The target is an HTH merR-type domain-containing protein from Chloroflexota, possibly just one domain of it.

Target sequence: MKIQDVAARTKLSIHTLRYYEGLGLIVPVARAGNGHRIYSEYDVERIVFVSRLRAMGMPITTIQRYMQLAQQGDATVTERLQILERHEVVVMQHLQEFQNHLALIRRKIAHYRELFHANLMAEDDVEEPTAPIGTVET

Starting nanobody, numbered sequentially along the chain: QVQLVESGGGLVQAGGSLRLSCAASGITVSDNPMAWYRQDPGKQRALVARIERDGSTEYDDSVKGRFTISRDNAKNTVHLQMNSLKPEDTAVYYCNAGDFMTFTQYWGQGTQVTVSS

Computed backbone of the complex, before any changes:
């Protein structure tokens, strides 16, 4: 597949893909006899993985190190595991922070639902004007 | 450890056939993409044929109809059947595997194919 197809599949801009390539994050990519890049499903999954690592807050230099180690084969498994283990702690901290954010938002929503309900009850209590009372005199 | 060992290269007359084999260990050929590349002197390695996990195949235009990639899951091997060989097919052929779990790529040492006119 061509780079335009990869961009669509990964939901990344071509600029971002070229950036990743320049950093060595998504190489090597197969080339045809005419020298053009031929991306595969393997390449797409690798790019998605890199994108997910970035989304979970892993610094770009750490991702570079991880991918460079992966290219060196099984000799580097221990160091790659340590990188992931260290980042697991960071991700767990982010999870807790978002759980706290969710709790706050839910409290606010509950409060506004109470106010909305109270406003509906007040609107239902509006009385219609009484009919005029005629006076009688003698 | 992952190892890829190519065999079946050699000298053949134009119009002849060769069958390349790649025996894999430490990686399962049915679970990962497997490919054959070739490298002409002074040029970059170029994809010749690829077989994906789902069995679908892709070929360089210059070899379509003449070359067939296949795999034998029981023997954990990948083959490249090369028919109607041309002098232009002369190159070092490399077996390649990509590991979806680690995103590591592995290469064999290569096997020489020489097609005489």
């Amino acid at each position: 597949m061509k780079i335009q197809d990869v961009a669509a599949r990964t939901k990344l801009s071509i600029h971002t893909l070229r950036y990743y390539e320049g950093l060595g994050l998504i190489v090597p990519v197969a080339r045809a006899g005419n020298g053009h890049r031929i991306y595969s499903e393997y390449d797409v999954e690798r790019i998605v993985f890199v994108s997910r690592l970035r989304a979970m807050g892993m610094p770009i230099t750490t991702i570079q190190r991880y991918m460079q180690l992966a290219q060196q084969g099984d000799a580097t498994v221990t160091e790659r595991l340590q990188i992931l283990e260290r980042h697991e702690v960071v991700v767990m901290q982010h999870l807790q922070e978002f759980q706290n954010h969710l709790a706050l938002i839910r409290r606010k929503i509950a409060h506004y639902r109470e106010l909305f309900h109270a406003n509906l009850m007040a609107e239902d209590d509006v009385e219609e004007p009484t009919a005029p009372i005629g006076t009688v005199e003698t | 450890q992952v190892q890829l060992v190519e065999s079946g290269g050699g000298l053949v007359q134009a119009g002849g056939s060769l069958r390349l084999s790649c025996a894999a260990s430490g990686i399962t050929v049915s679970d990962n993409p497997m490919a054959w590349y070739r490298q002409d002197p002074g040029k970059q390695r170029a994809l010749v044929a690829r077989i994906e996990r789902d069995g679908s195949t892709e070929y360089d235009d210059s070899v379509k109809g003449r070359f067939t990639i296949s795999r034998d899951n029981a023997k954990n091997t990948v083959h490249l059947q090369m028919n109607s060989l041309k002098p232009e097919d002369t190159a070092v052929y490399y077996c390649n595997a990509g590991d979806f779990m680690t995103f590591t790529q592995y290469w064999g040492q290569g096997t020489q194919v020489t097609v005489s006119s």

All structures here are models, and every effect on binding is an estimate that no experiment has tested.

## Candidate 1: R53H + Q105W

The starting nanobody is the first reference. Its R53, in CDR2, forms a salt bridge with target E45, and its Q105, in CDR3, rests against target Y42. What happens with histidine and tryptophan in their places?

Prediction: The pair is strongly damaging, and no reliable bound arrangement emerges. Histidine's shorter reach and weaker charge, or tryptophan's bulk, could be responsible.

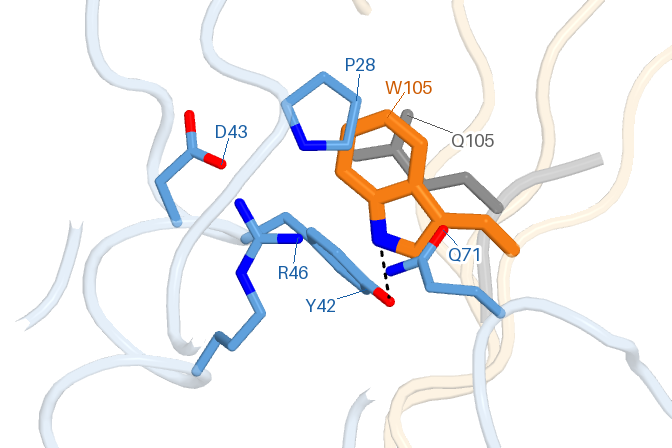
Q105W is shown near target Y42, R46 and Q71, with the old side chain gray, the new one orange and target residues blue. These views use one predicted model apiece and draw its polar contacts as dashes; some don't hold up in repeat predictions, and the text doesn't count them.

## Candidate 2: F100I + Q105E

F100, in CDR3, lies against target E41, Y42 and E45, while Q105 touches Y42. How does the nanobody fare with a smaller hydrophobe and an added negative charge?

Prediction: The modelled interface deteriorates sharply, leaving the nanobody's placement uncertain. Another glutamate may be unwelcome on this acidic surface, but the two mutations cannot be separated here.

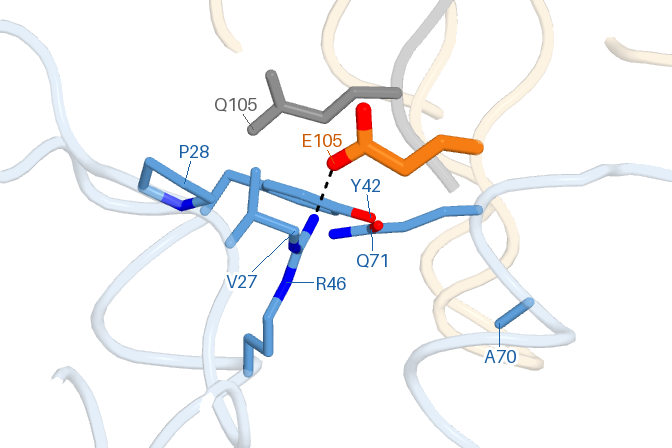
Q105E is shown with target Y42, R46, A70 and Q71.

## Candidate 3: R50M

R50, in CDR2, leans on target S40. Can methionine, also long but uncharged, stand in?

Prediction: The effect is negative, and the complex cannot be modelled with confidence. A flexible, nonpolar chain may offer too little to hold this partly polar loop.

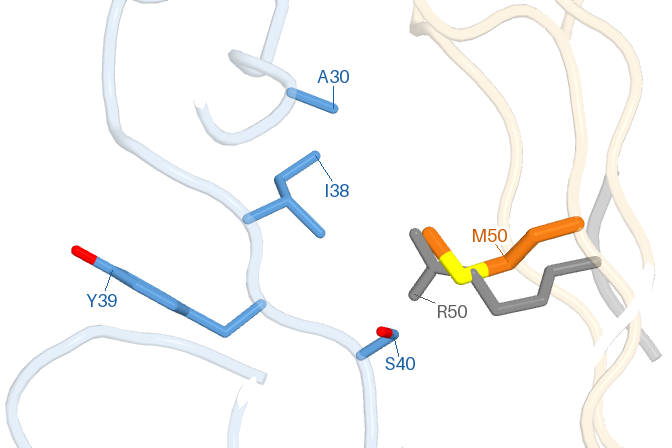
R50M is shown beside target I38, Y39 and S40.

## Candidate 4: E52S

E52, in CDR2, only grazes target S40 and E41. What does shortening it to a neutral serine do?

Prediction: The mutation impairs binding. S52 retains just a faint touch on E41. Removing an acid near another acid might seem helpful, and these sparse contacts do not explain the loss.

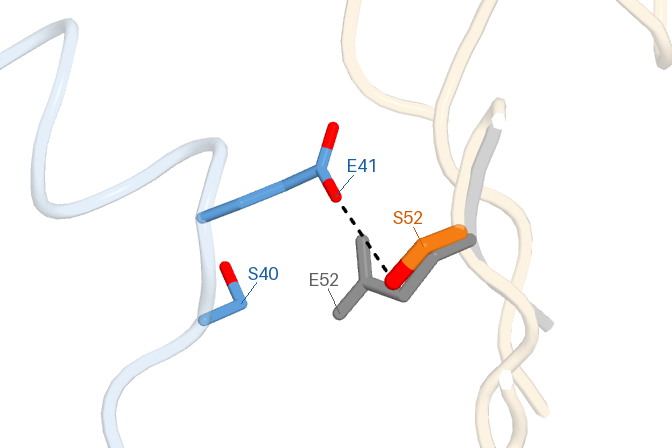
E52S is shown with target S40 and E41.

## Candidate 5: Q105A

Alanine removes most of the side chain that Q105 lays against target Y42. Does that matter?

Prediction: The mutation is tolerated, with no clear gain, so the reference stays. A105 touches target Q71 and makes a backbone-to-backbone hydrogen bond with target A70, while the nanobody's T104 loses its own bond to A70. One interaction may offset the other.

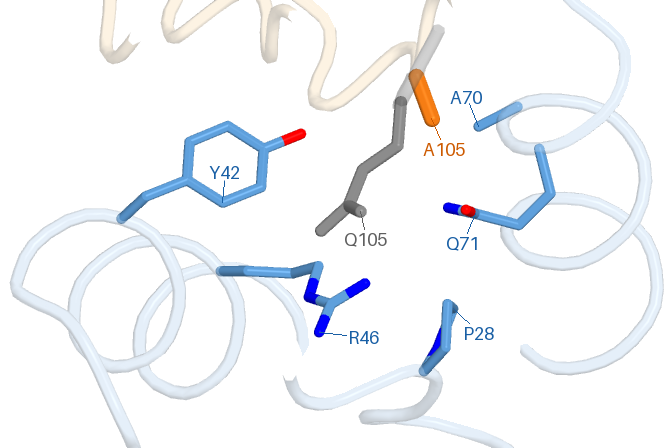
Q105A is shown among target Y42, A70 and Q71.

## Candidate 6: F100W + T104V

F100 contacts target E41, Y42 and E45. T104, also in CDR3, touches target A70, hydrogen-bonds to its backbone and makes a backbone bond with Y42. What follows from enlarging the ring and removing the hydroxyl?

Prediction: The effect is strongly negative, with no dependable model of the complex. Tryptophan could be too large for this helical surface, though neither mutation is isolated here.

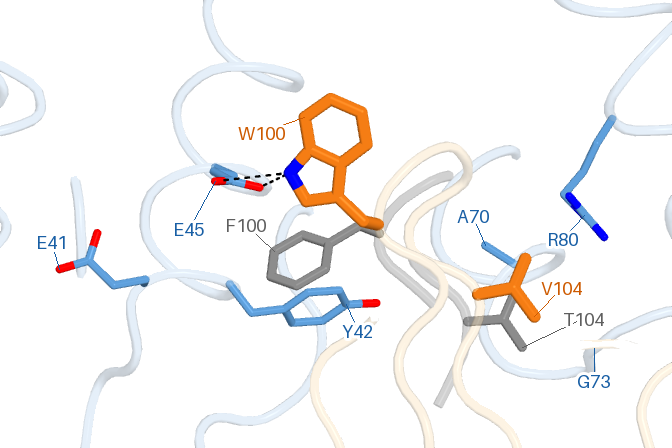
F100W and T104V are shown with target E41, Y42, E45, A70 and G73.

## Candidate 7: E58Y + G98M

E58, in CDR2, just brushes target I38, and G98, in CDR3, scarcely reaches target Y42. How do tyrosine and methionine compare?

Prediction: The modelled interface improves, and this candidate becomes the reference. Y58 settles against I38 and M98 against Y42. The nanobody's R50 gains a hydrogen bond to the I38 backbone, its E52 meets S40 and its L47 meets A30. Meanwhile, P33 and Q105 lose their packing against Y42, and R53 gives up its salt bridge with target E45. Covering two hydrophobic side chains probably outweighs these losses, although the credit belongs to the pair.

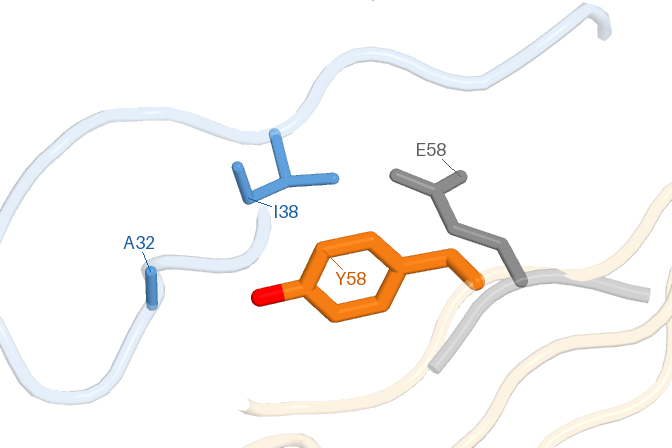
E58Y is shown next to target A32 and I38.

## Candidate 8: R50W

R50 now hydrogen-bonds to the backbone of target I38 and touches S40. What does a broad aromatic ring do here?

Prediction: The modelled interface is about as good as before, and the reference keeps arginine. W50 spreads across target I38, Y39 and S40, and Q105 returns to target Y42. The wider packing may compensate for losing the hydrogen bond, E52's contact with target S40 and a salt bridge between R53 and target E41.

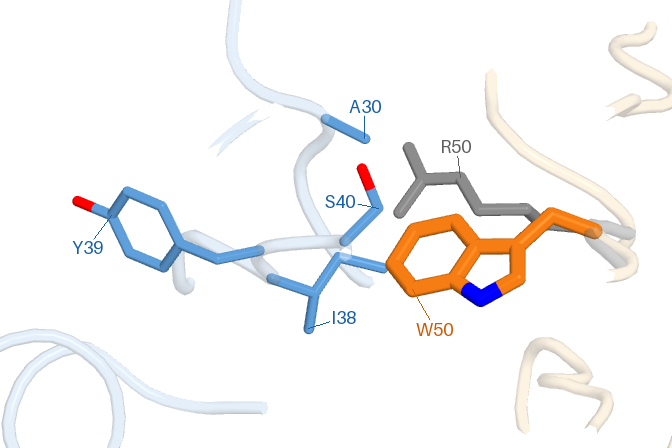
R50W is shown along target I38, Y39 and S40.

## Candidate 9: R53H

In the reference, R53 pairs with target E41. How does histidine perform as the only mutation?

Prediction: It is damaging. H53 finds no stable partner, R50 loses its bond to target I38, and E52 comes away from target S40. The long, positively charged arginine probably helps hold CDR2 against the acidic helix.

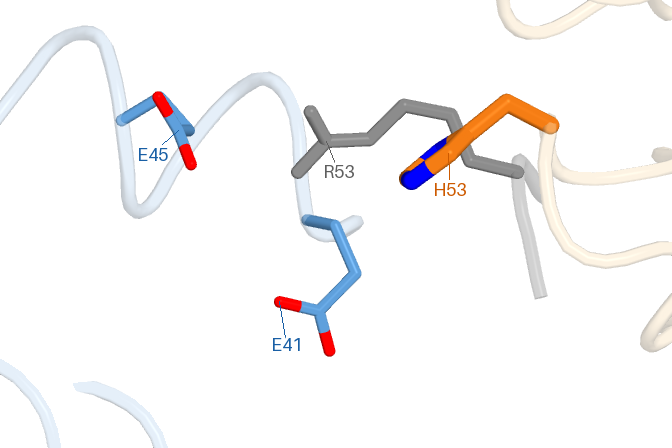
R53H is shown with target E41 and E45.

## Candidate 10: F103M + Y106E

F103, in CDR3, nestles among target Y42, E45, R46 and F49, and its backbone hydrogen-bonds to Y42. Y106 both touches and hydrogen-bonds to target D74. What if methionine and glutamate replace these rings?

Prediction: Together they severely impair binding. M103 keeps the backbone bond and its contacts with Y42 and R46, but loses E45 and F49. E106 has no lasting contact, and T104 loses its hold on target A70 and G73. Poorer filling at 103 and repulsion from D74 are both plausible causes.

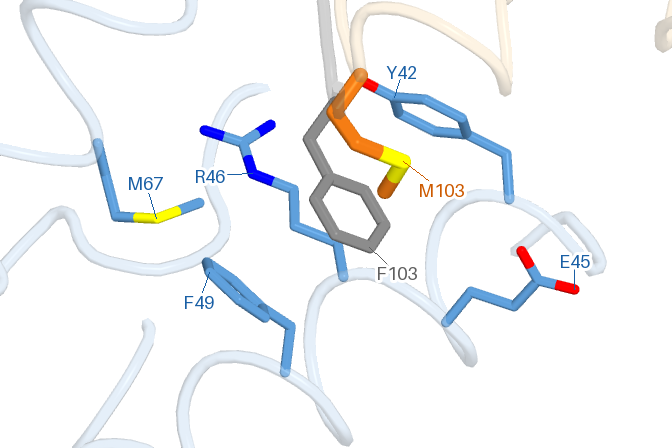
F103M is shown amid target Y42, E45, R46, F49 and M67.

## Candidate 11: P33K

P33, in CDR1, makes only a glancing contact with target Y42. What does a long, positive lysine bring?

Prediction: The effect is very negative, and no convincing complex forms in the model. So faint a contact hardly explains this. Proline may shape the loop, or lysine may lack room.

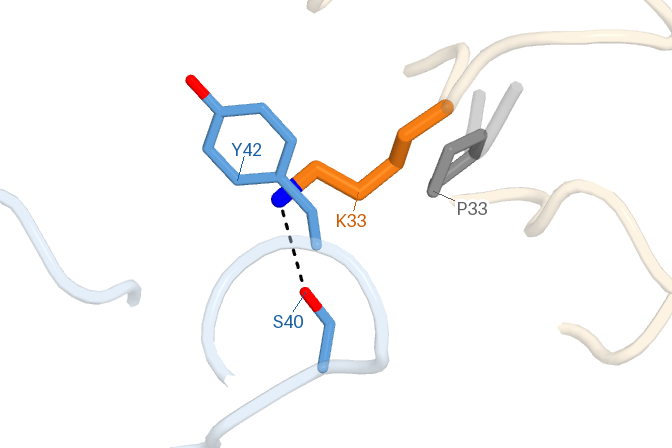
P33K is shown near target S40 and Y42.

## Candidate 12: T104V

T104 hydrogen-bonds to the backbone of target A70 and touches G73. Valine has nearly the same shape, with a methyl in place of the hydroxyl. How does that exchange turn out?

Prediction: It is advantageous, and V104 joins the reference. The hydrogen bond disappears, but valine sits against both A70 and G73, which suggests that this spot prefers nonpolar packing. F100W becomes the likelier culprit in candidate 6, although the reference was different then.

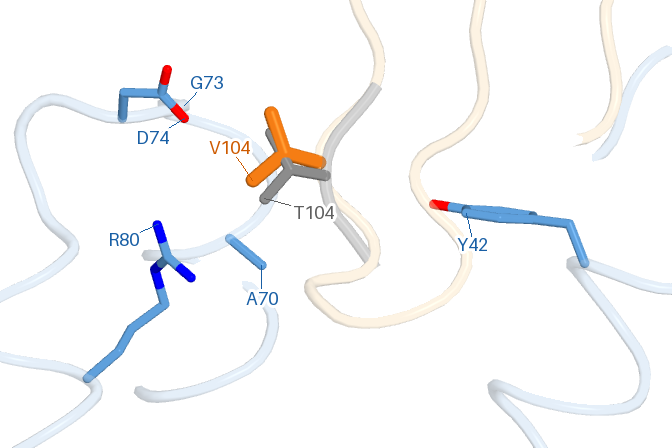
T104V is shown with target A70, G73 and D74.

## Candidate 13: E52K + F100I

E52 now lies against target S40 and E41 and hydrogen-bonds to the E41 backbone, despite their like charges. F100 still covers target E41, Y42 and E45. What comes of reversing the charge and trimming the ring?

Prediction: The modelled interface deteriorates greatly, and no trustworthy arrangement remains. Lysine looks complementary to E41, but it may disrupt the fit that glutamate provides. This pair alone cannot assign the blame.

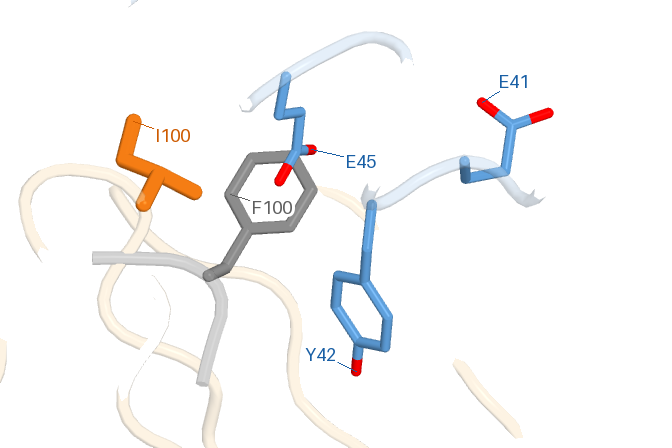
F100I is shown beside target E41, Y42 and E45.

## Candidate 14: D99I

D99, in CDR3, is at the very edge of contact with target Y42. What does a hydrophobic isoleucine change?

Prediction: It impairs binding. I99 engages Y42 no better, and E52 loses its packing and hydrogen bond with target E41, although R53 gains a salt bridge with target E45. The effect may be indirect, through the shape of CDR3.

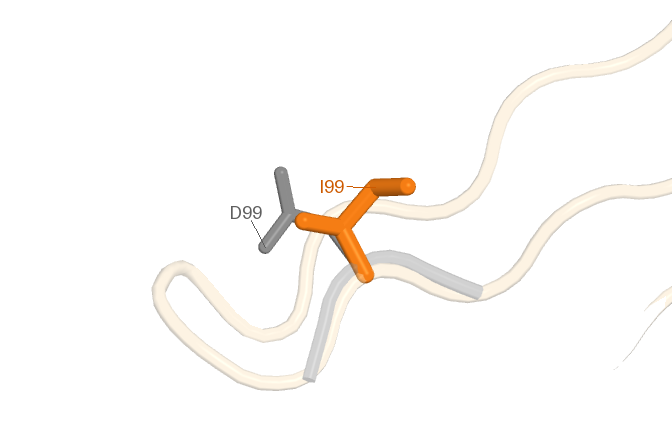
D99I is shown with no target residue close enough to be drawn.

## Candidate 15: Y106I

Y106 rests on target D74 and hydrogen-bonds to it. Can isoleucine take over?

Prediction: The mutation is highly damaging. I106 makes no consistent contact, and in CDR2 both E52 and R53 lose packing against target E41. A branched, nonpolar side chain seems a poor substitute for a polar ring beside an aspartate.

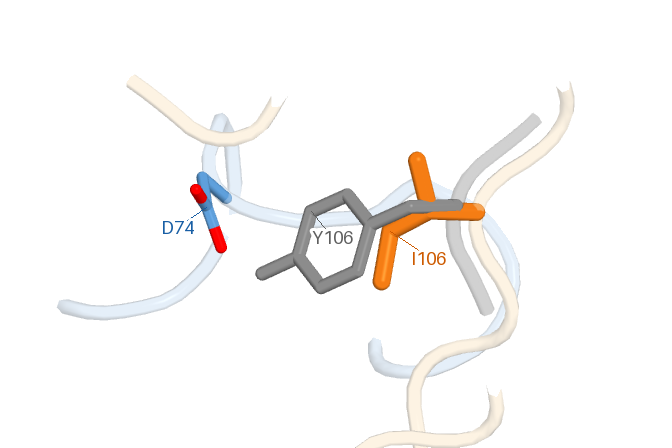
Y106I is shown with target D74.

## Candidate 16: R50S + F100E

R50 bonds to the backbone of target I38 and touches S40, while F100 contacts target E41, Y42 and E45. How do a small serine and an acidic glutamate fare?

Prediction: The effect is strongly negative, and the binding position is left unresolved. Serine probably falls short of the loop, and glutamate would face two target acids. Either or both could matter.

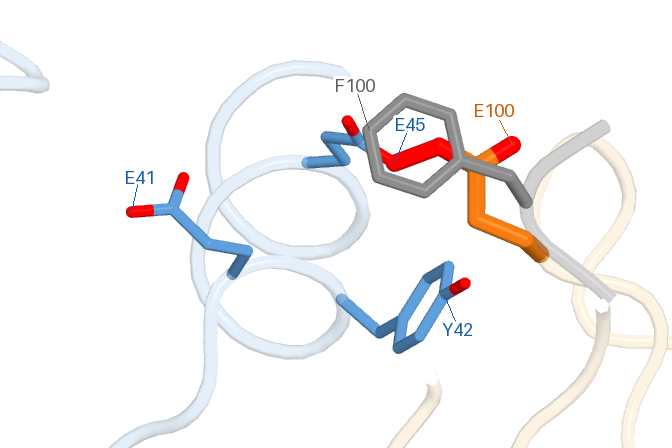
F100E is shown near target E41, Y42 and E45.

## Candidate 17: F100I

Here isoleucine alone replaces the ring that lies over target E41, Y42 and E45. What is its own effect?

Prediction: It improves binding and enters the reference. I100 keeps Y42 and E45 but releases E41. P33 returns to target Y42 and R53 bridges to target E45, while L47 leaves target A30. The smaller side chain may let its neighbours settle closer.

This points to E52K as the problem in candidate 13, which came from the same reference. It also casts suspicion on Q105E in candidate 2, less firmly because that background differed.

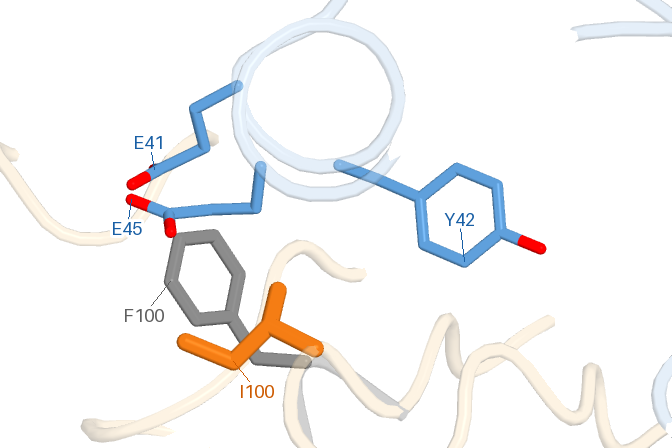
F100I is shown with target E41, Y42 and E45.

## Candidate 18: Y58W + Y106H

Y58 lies on target I38, and Y106 touches and hydrogen-bonds to target D74. What is the result of enlarging one ring and shrinking the other?

Prediction: The pair is tolerated without a clear advantage, so the reference is unchanged. W58 reaches target A32 as well as I38, while H106 only skims D74. A gain may balance a loss, or histidine may be an adequate polar ring here.

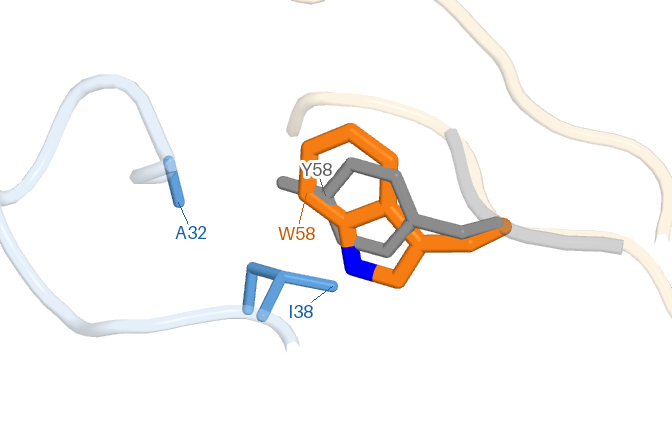
Y58W is shown against target A32 and I38.

## The resulting nanobody

The best design overall is candidate 17, which carries E58Y + G98M + F100I + T104V. It is predicted to bind far better than the starting nanobody, and its interface is modelled with confidence.

Final sequence: QVQLVESGGGLVQAGGSLRLSCAASGITVSDNPMAWYRQDPGKQRALVARIERDGSTYYDDSVKGRFTISRDNAKNTVHLQMNSLKPEDTAVYYCNAMDIMTFVQYWGQGTQVTVSS

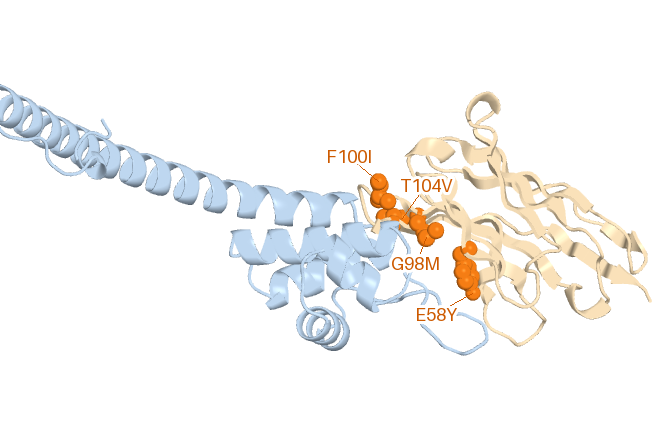
The whole final complex is shown with the target pale blue, the nanobody pale orange and the side chains that differ from the start as orange spheres.

## What this target wants

The predictions favor hydrophobic coverage of target Y42, which the nanobody surrounds with P33, M98, I100, F103 and Q105. F103 also reaches target E45, R46, F49 and M67, and appears worth keeping aromatic. Isoleucine is preferred over phenylalanine at 100, and valine over threonine at 104, beside target G73. Position 105 accepts alanine.

Around that center, they favor an aromatic at 58 over target I38, and arginine or tryptophan at 50 along the target's I38 to S40 loop. Arginine at 53 pairs with target E41 and E45, and tyrosine at 106 meets target D74. In the framework, D60 retains its hydrogen bond to the backbone of target G33.

The models argue against lysine at 33, methionine at 50, serine or lysine at 52, histidine at 53, and isoleucine at 99 or 106. Glutamate or tryptophan at 100 or 105, and glutamate at 106, are suspect but appear only in damaging pairs. Fit seems to count for more than simple charge matching: E52 is favored even beside target E41.